Engineer: What is the target, and where does the antibody Fv sit on it?

Analyst: It is a helix-turn-helix domain-containing protein. The site spans helical surfaces and a connecting loop. No binder here has been made or assayed, so structures and outcomes alike are predictions.

Engineer: The target sequence is MSAVTPREREIIGWMAAGKTAAEIGAILAISPITVTTHIANAKAKLGVFKETALVAEALRNGIIR

The starting design is VH: QVQLVQSGAEVKKPGSSVKVSCKASGGSISDFSISWVRQAPGQGLEWMGWISAGGVKKNYAQKFQGRVIITADESSNTAYMELNSLKSEDTAVYYCAKISPVRNDPSGSSIVMFFGIWGQGTMVTVSS VL: DIVLTQTPLSLPVSLGDQASISCRSSQSVLDDDDSSQFHWYLQKPGQSPKLLIYKVSDRASGVPDRFSGSGSGTDFTLKISRVEAEDLGVYFCSQTREYLRTTFGAGTKLELK

Modelled complex:
């Protein structure tokens, strides 16, 4: 059940709450580029291309609630 | 810097099974996904299936559904592809490949995925 | 299932020639993600396949600029402006869908004469 890192899970959670990469970066005190890098890695880990598919897949697999 | 090293060539009889290993170095198999692709002698490439990082999700080509099992073992840093009920047409070189993402656009709203790193291939010969 | 049809299947050339390889998709890849998931691989004799061009037109690391990719929708092209000996081998186009479901063209063998 470790398809993504704790940081990736945290970021996906904020994406599901409708936050942009810039907003997530501000919340986590990291750059927007770092946020999008985490998102890209999470997408690749779950085999999806887009953010909406990432959030949906994370919900289906119990990665986020 | 990731490298994939596969197990050696195998000769099998029809109806048997083969399990090919793909050991990663320079990175943890828990951090990336692996696809399996085969190539019959003189033929093109044929995608067999994929396992996600951490093994949470798998997807198999319909042709191999029910005959192929793709697994990963984090403790040995090794992925496996098992093909059951072998037939002569399963004679091929079997490759593992690491999935590599890149950004599709500047915003990072989508990604592109390709087979960035390939193992050396494992010849499996099925003959009666 | 998407079928990729490559033409020609065999492409004899002299060194220094320009070469052009076509790949046509049986279904449109009009969606940005579908087009972006179109790649070319080169398999040199005795070697594993290796990424050559990704995202239709972007060269992989170490790939010289004599290689160029173009296309959209259903029609894609790989061009080599001046063929060198190290370019010989089999070129495969590919298309990937979500959950890594991938299809390849049958390959184009670039060979001398």
């Amino acid at each position: 059940m470790s398809a993504v890192t704790p940081r990736e899970r945290e970021i996906i959670g904020w994406m599901a709450a409708g936050k942009t990469a810039a907003e997530i970066g501000a919340i986590l005190a990291i750059s927007p580029i770092t946020v999008t890098t985490h998102i890209a890695n999470a997408k690749a880990k779950l085999g999806v291309f887009k953010e909406t598919a990432l959030v949906a897949e994370a919900l289906r697999n119990g990665i986020i609630r | 810097q990731v490298q994939l090293v596969q197990s050696g060539a195998e000769v099998k009889k029809p109806g048997s099974s083969v399990k090919v290993s793909c050991k990663a170095s320079g990175g943890s198999i828990s951090d990336f996904s692996i696809s399996w692709v085969r190539q019959a002698p003189g033929q093109g490439l044929e995608w067999m299936g994929w396992i996600s990082a951490g093994g949470v999700k798998k997807n198999y080509a319909q042709k191999f559904q029910g005959r192929v099992i793709i697994t990963a073992d984090e403790s040995s840093n090794t992925a496996y592809m098992e093909l059951n009920s072998l037939k002569s047409e399963d004679t091929a070189v079997y490759y593992c490949a690491k999935i590599s993402p890149v950004r599709n656009d500047p915003s990072g709203s989508s990604i592109v995925m390709f087979f960035g790193i390939w193992g050396q291939g494992t010849m499996v010969t099925v003959s009666s | 299932d998407i079928v990729l049809t490559q033409t020609p299947l065999s492409l004899p050339v002299s060194l220094g020639d320009q070469a052009s390889i076509s790949c046509r998709s049986s279904q449109s890849v009009l969606d940005d993600d579908d087009s972006s998931q179109f790649h070319w691989y080169l398999q040199k004799p005795g070697q594993s396949p290796k990424l050559l061009i990704y995202k239709v037109s972007d060269r992989a690391s170490g790939v010289p600029d004599r290689f160029s990719g173009s296309g959209s929708g259903t029609d894609f092209t790989l061009k080599i402006s001046r063929v060198e000996a190290e370019d010989l081998g089999v070129y495969f186009c590919s298309q990937t869908r979500e959950y890594l479901r991938t299809t390849f063209g049958a390959g184009t063998k670039l060979e001398l004469k």

Numbering is sequential along each chain. Binder residues are marked heavy or light, and the rest are the target's. What does light Glu98 to Trp do?

Analyst: The mutation is predicted to be damaging. Glutamate lies against Val48 and Phe49 and hydrogen-bonds to the Phe49 backbone. Tryptophan reaches Ala53 but loses that bond and Val48, probably a poor trade.

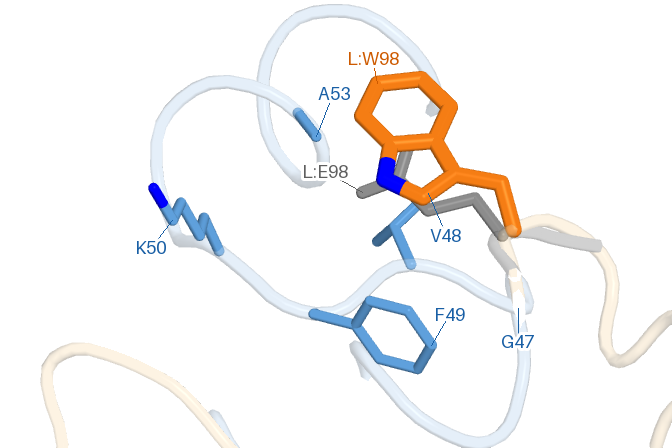
Light Glu98 to Trp near Val48, Phe49 and Ala53, with the old side chain gray, the new one orange and target residues blue. Only one of the repeated predictions is pictured each time, with dashes for its possible hydrogen bonds; only those that persist from model to model count as bonds in the text.

Engineer: And heavy Arg103 to Gly with light Asp33 to Glu?

Analyst: The pair is predicted to be tolerated, without gain, so the incumbent, our best design so far, stays. Glycine gives up arginine's hydrogen bonds to Ile33, Thr36 and Thr37, while glutamate preserves the Lys50 salt bridge. Those bonds may be dispensable, though the second mutation could mask a cost.

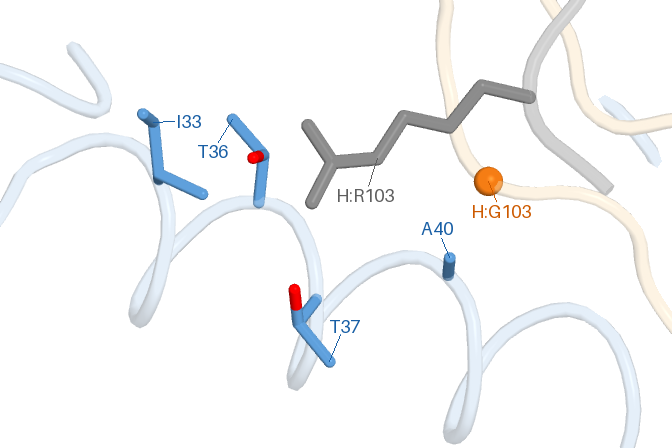
Heavy Arg103 to Gly near Ile33, Thr36 and Thr37.

Engineer: What about heavy Ser110 to Phe with light Tyr99 to Val?

Analyst: This candidate is less likely to bind, by the model. Phenylalanine adds contact with Phe49 and Lys50, but valine loses tyrosine's hydrogen bonds to Glu57 and the Gly47 backbone. Neither mutation can be blamed alone.

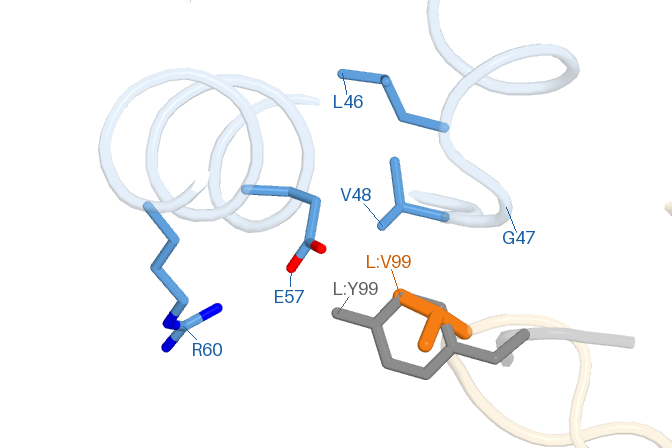
Light Tyr99 to Val near Gly47, Val48 and Glu57.

Engineer: How does heavy Arg103 to Tyr fare?

Analyst: It is predicted to be damaging. Tyrosine still hydrogen-bonds to Thr36 and Thr37 and gains Ala40, but the Ile33 bond goes. Since the glycine candidate also lacks that bond, awkward fit of the ring seems a likelier cause.

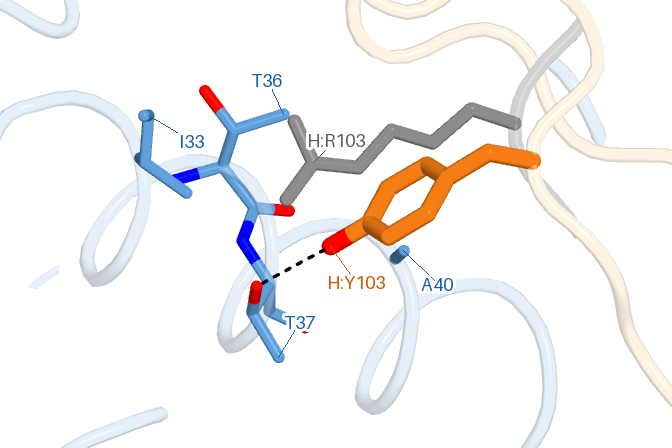
Heavy Arg103 to Tyr near Ile33, Thr36, Thr37 and Ala40.

Engineer: Suppose we change heavy Ile111 to Ala?

Analyst: By the model, binding becomes less likely. Isoleucine nestles among Ala40, Lys43, Ala44 and Phe49, whereas alanine reaches only Ala40 and loses the backbone bond to Phe49. This largely nonpolar patch seems to need more bulk.

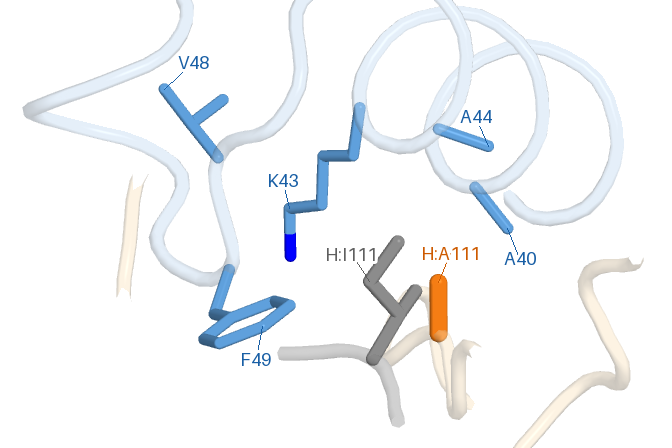
Heavy Ile111 to Ala near Ala40, Lys43, Ala44 and Phe49.

Engineer: What comes of heavy Asp31 to Gly?

Analyst: It is predicted to be advantageous and becomes the incumbent. Either residue merely grazes Lys45, so direct contacts don't explain the gain. Elsewhere, heavy Ser109 settles against Thr36 and Ile39, while hydrogen bonds from heavy Ser33 and heavy Gly108 disappear.

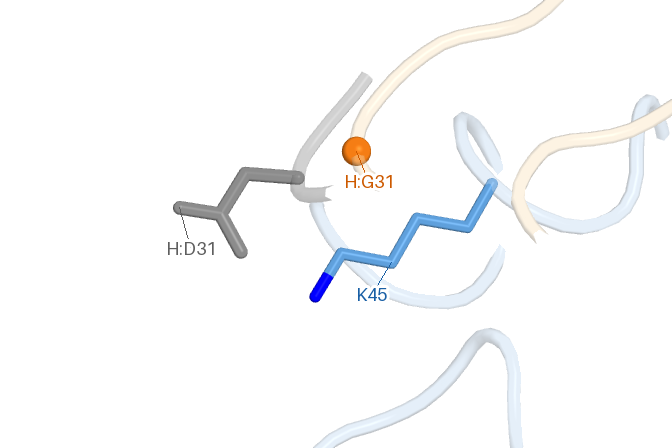
Heavy Asp31 to Gly near Lys45.

Engineer: And heavy Ser107 to Leu with heavy Ser109 to Leu?

Analyst: Together they are predicted to be severely damaging. Heavy 107 stays peripheral, but heavy 109 loses its fit against Thr36 and Ile39 and its side-chain hydrogen bonds to Lys43 and Glu51. Leucine has no hydroxyl for those charged partners, a plausible cause that the pair cannot isolate.

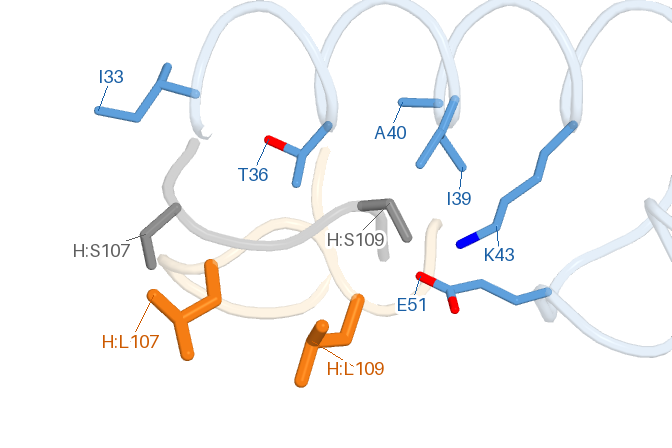
Heavy Ser107 to Leu and heavy Ser109 to Leu near Thr36, Ile39, Lys43 and Glu51.

Engineer: What does light Gln37 to Glu do?

Analyst: The mutation is predicted to be tolerated, but is not kept. These similarly shaped residues both rest against Phe49, and the added charge finds no partner.

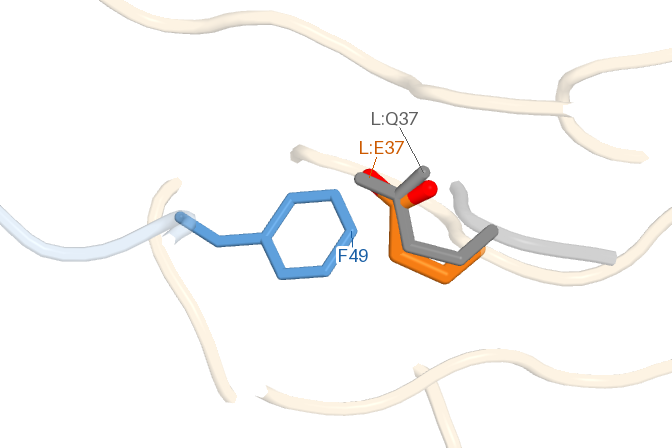
Light Gln37 to Glu near Phe49.

Engineer: How about heavy Arg103 to Tyr on the current incumbent?

Analyst: Again the candidate is less likely to bind, by the model. Tyrosine keeps Ala40 but trades hydrogen bonds with Thr36 and Thr37 for one with Asn41. The ring may suit this helical surface less well than a flexible chain.

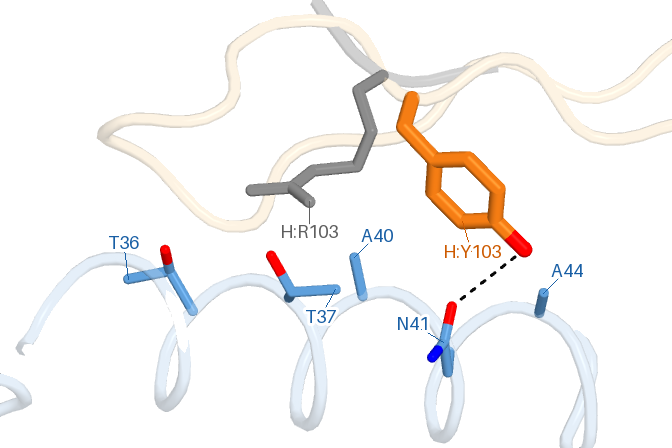
Heavy Arg103 to Tyr near Thr36, Thr37, Ala40 and Asn41.

Engineer: And heavy Gly54 to Val with heavy Arg103 to Leu?

Analyst: That combination is predicted to be damaging. Valine gains firmer contact with Ala3, and leucine touches Thr36 without arginine's hydrogen bonds. Heavy Ser109 also slips from Thr36 and Ile39, suggesting a disturbed loop, though either mutation could be responsible.

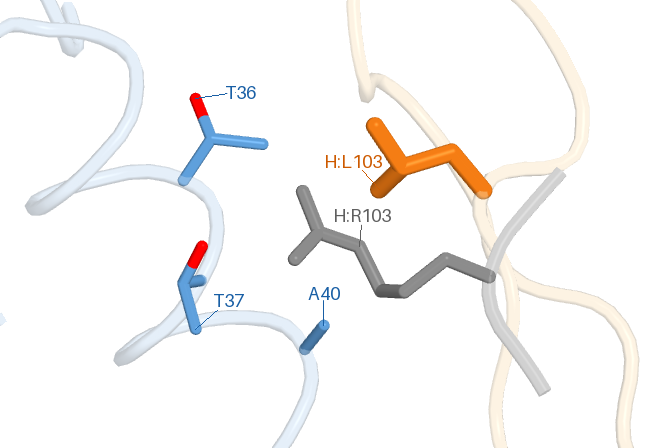
Heavy Arg103 to Leu near Thr36, Thr37 and Ala40.

Engineer: What follows from heavy Gly108 to Leu?

Analyst: The candidate is more likely to bind, by the model, and takes over as incumbent. Both residues only brush Thr36, so the contacts offer no explanation. Replacing flexible glycine might steady the loop.

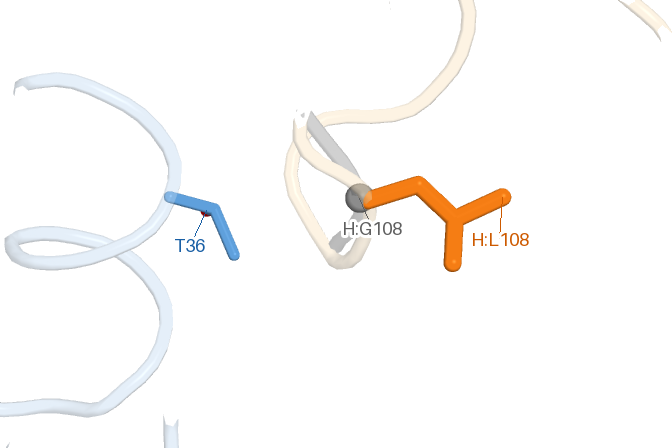
Heavy Gly108 to Leu near Thr36.

Engineer: What about heavy Ser52 to Tyr with heavy Ser107 to Asn?

Analyst: The pair is predicted to be advantageous, and both carry forward. Serine hardly reaches Lys45, while tyrosine lies against Lys45 and Ala3. Asparagine, like the serine it replaces, skims Ile33 and Thr36. Light Leu100 also gains a backbone bond to Gly47. The ring plausibly fills spare room, but the credit cannot be divided.

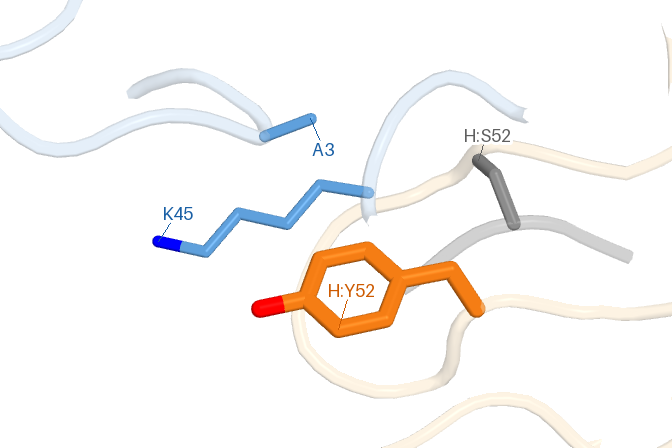
Heavy Ser52 to Tyr near Ala3 and Lys45.

Engineer: And heavy Pro106 to Tyr with light Glu98 to Leu?

Analyst: By the model, this candidate is far less likely to bind. Tyrosine loses proline's backbone hydrogen bond to Thr36. Leucine keeps Val48 but cannot make glutamate's bonds to the Phe49 and Lys50 backbone. That echoes the tryptophan result, although losing proline's rigidity may also matter.

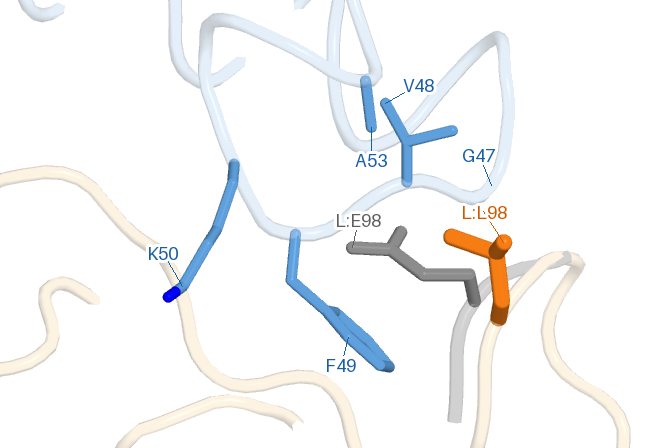
Light Glu98 to Leu near Val48, Phe49 and Lys50.

Engineer: How does heavy Arg103 to Pro fare?

Analyst: It is predicted to be highly damaging. Arginine engages Thr36, Thr37 and Ala40, but with proline the complex has no reliable placement, so new contacts cannot be read. Proline's constrained backbone may distort the loop.

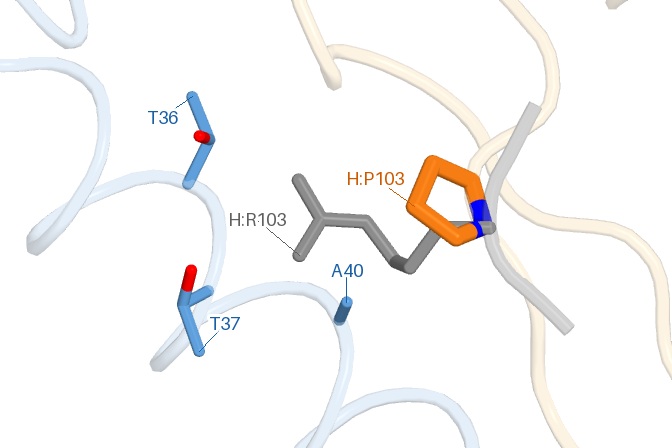
Heavy Arg103 to Pro near Thr36, Thr37 and Ala40.

Engineer: Suppose we change light Tyr99 to Arg?

Analyst: That is predicted to be tolerated, and the incumbent stands. Arginine keeps the Gly47 backbone bond and replaces tyrosine's hydrogen bond to Glu57 with a salt bridge. It also puts positive charge beside Arg60, which may cancel the benefit.

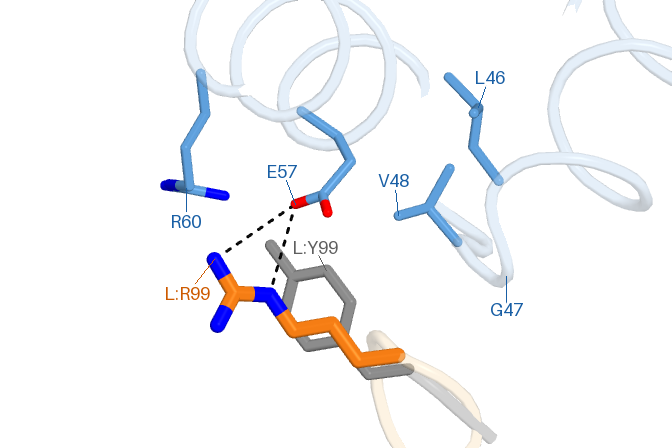
Light Tyr99 to Arg near Gly47, Glu57 and Arg60.

Engineer: What about heavy Ile111 to Lys?

Analyst: Binding becomes much less likely, by the model, and no dependable arrangement emerges. Isoleucine's place among Ala40, Lys43 and Ala44 probably suits a positive charge poorly. With the alanine result, this suggests a need for both bulk and nonpolar character.

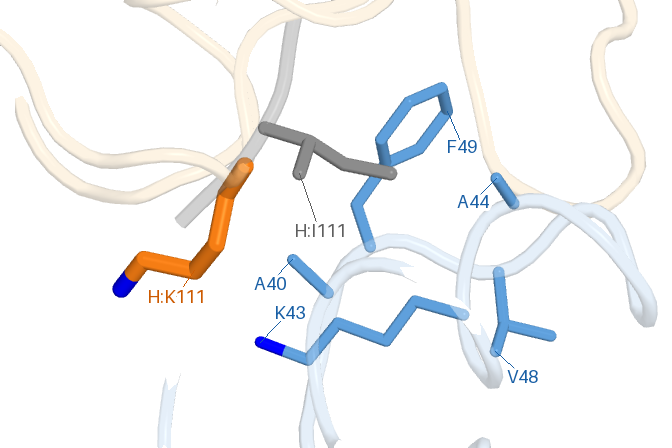
Heavy Ile111 to Lys near Ala40, Lys43 and Ala44.

Engineer: And light Thr96 to Phe?

Analyst: It is predicted to be tolerated, with no advantage, and is not adopted. Both residues contact Phe49, and the larger ring finds no further partner.

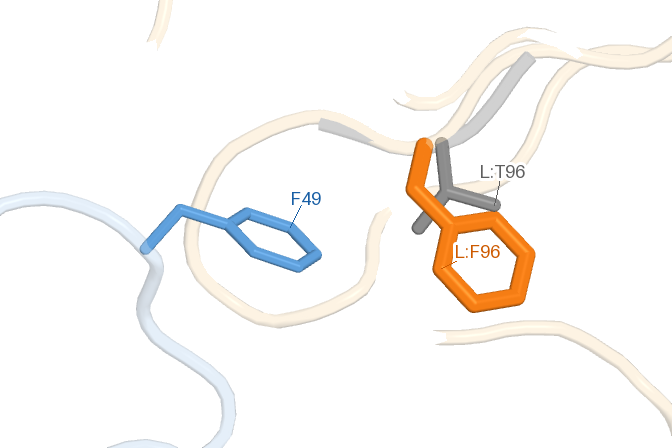
Light Thr96 to Phe near Phe49.

Engineer: Which design comes out best overall?

Analyst: The incumbent carrying heavy Asp31 to Gly, Ser52 to Tyr, Ser107 to Asn and Gly108 to Leu, with the light chain unchanged. It is far more likely to bind than the start, by the model, and its predicted interface is confident.

Its sequence is VH: QVQLVQSGAEVKKPGSSVKVSCKASGGSISGFSISWVRQAPGQGLEWMGWIYAGGVKKNYAQKFQGRVIITADESSNTAYMELNSLKSEDTAVYYCAKISPVRNDPNLSSIVMFFGIWGQGTMVTVSS VL: DIVLTQTPLSLPVSLGDQASISCRSSQSVLDDDDSSQFHWYLQKPGQSPKLLIYKVSDRASGVPDRFSGSGSGTDFTLKISRVEAEDLGVYFCSQTREYLRTTFGAGTKLELK

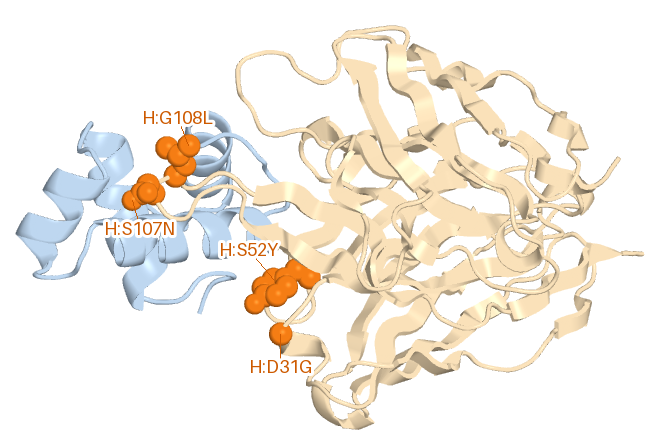
The whole final complex, with the target pale blue, the binder pale orange and side chains that differ from the start as orange spheres.

Engineer: So what does this target want from a binder?

Analyst: The predictions favor a bulky nonpolar residue at heavy 111 against Ala40, Lys43 and Ala44, and glutamate at light 98 to bond with the backbone around Phe49. Light 99 does well with a long side chain that can bond to Glu57, either tyrosine or arginine. Heavy Trp50 and heavy Met113 cover the stretch around Gly47, and heavy Lys57 pairs with Glu57, though none of these is varied.

Paired mutations suggest keeping small, polar serine at heavy 109 and proline at heavy 106, and using tyrosine at heavy 52 with asparagine at heavy 107. Glycine at heavy 31 and leucine at heavy 108 are favored despite scant contact.

The predictions argue against tyrosine or proline in place of heavy Arg103, alanine or lysine at heavy 111, and hydrophobic replacements for light Glu98.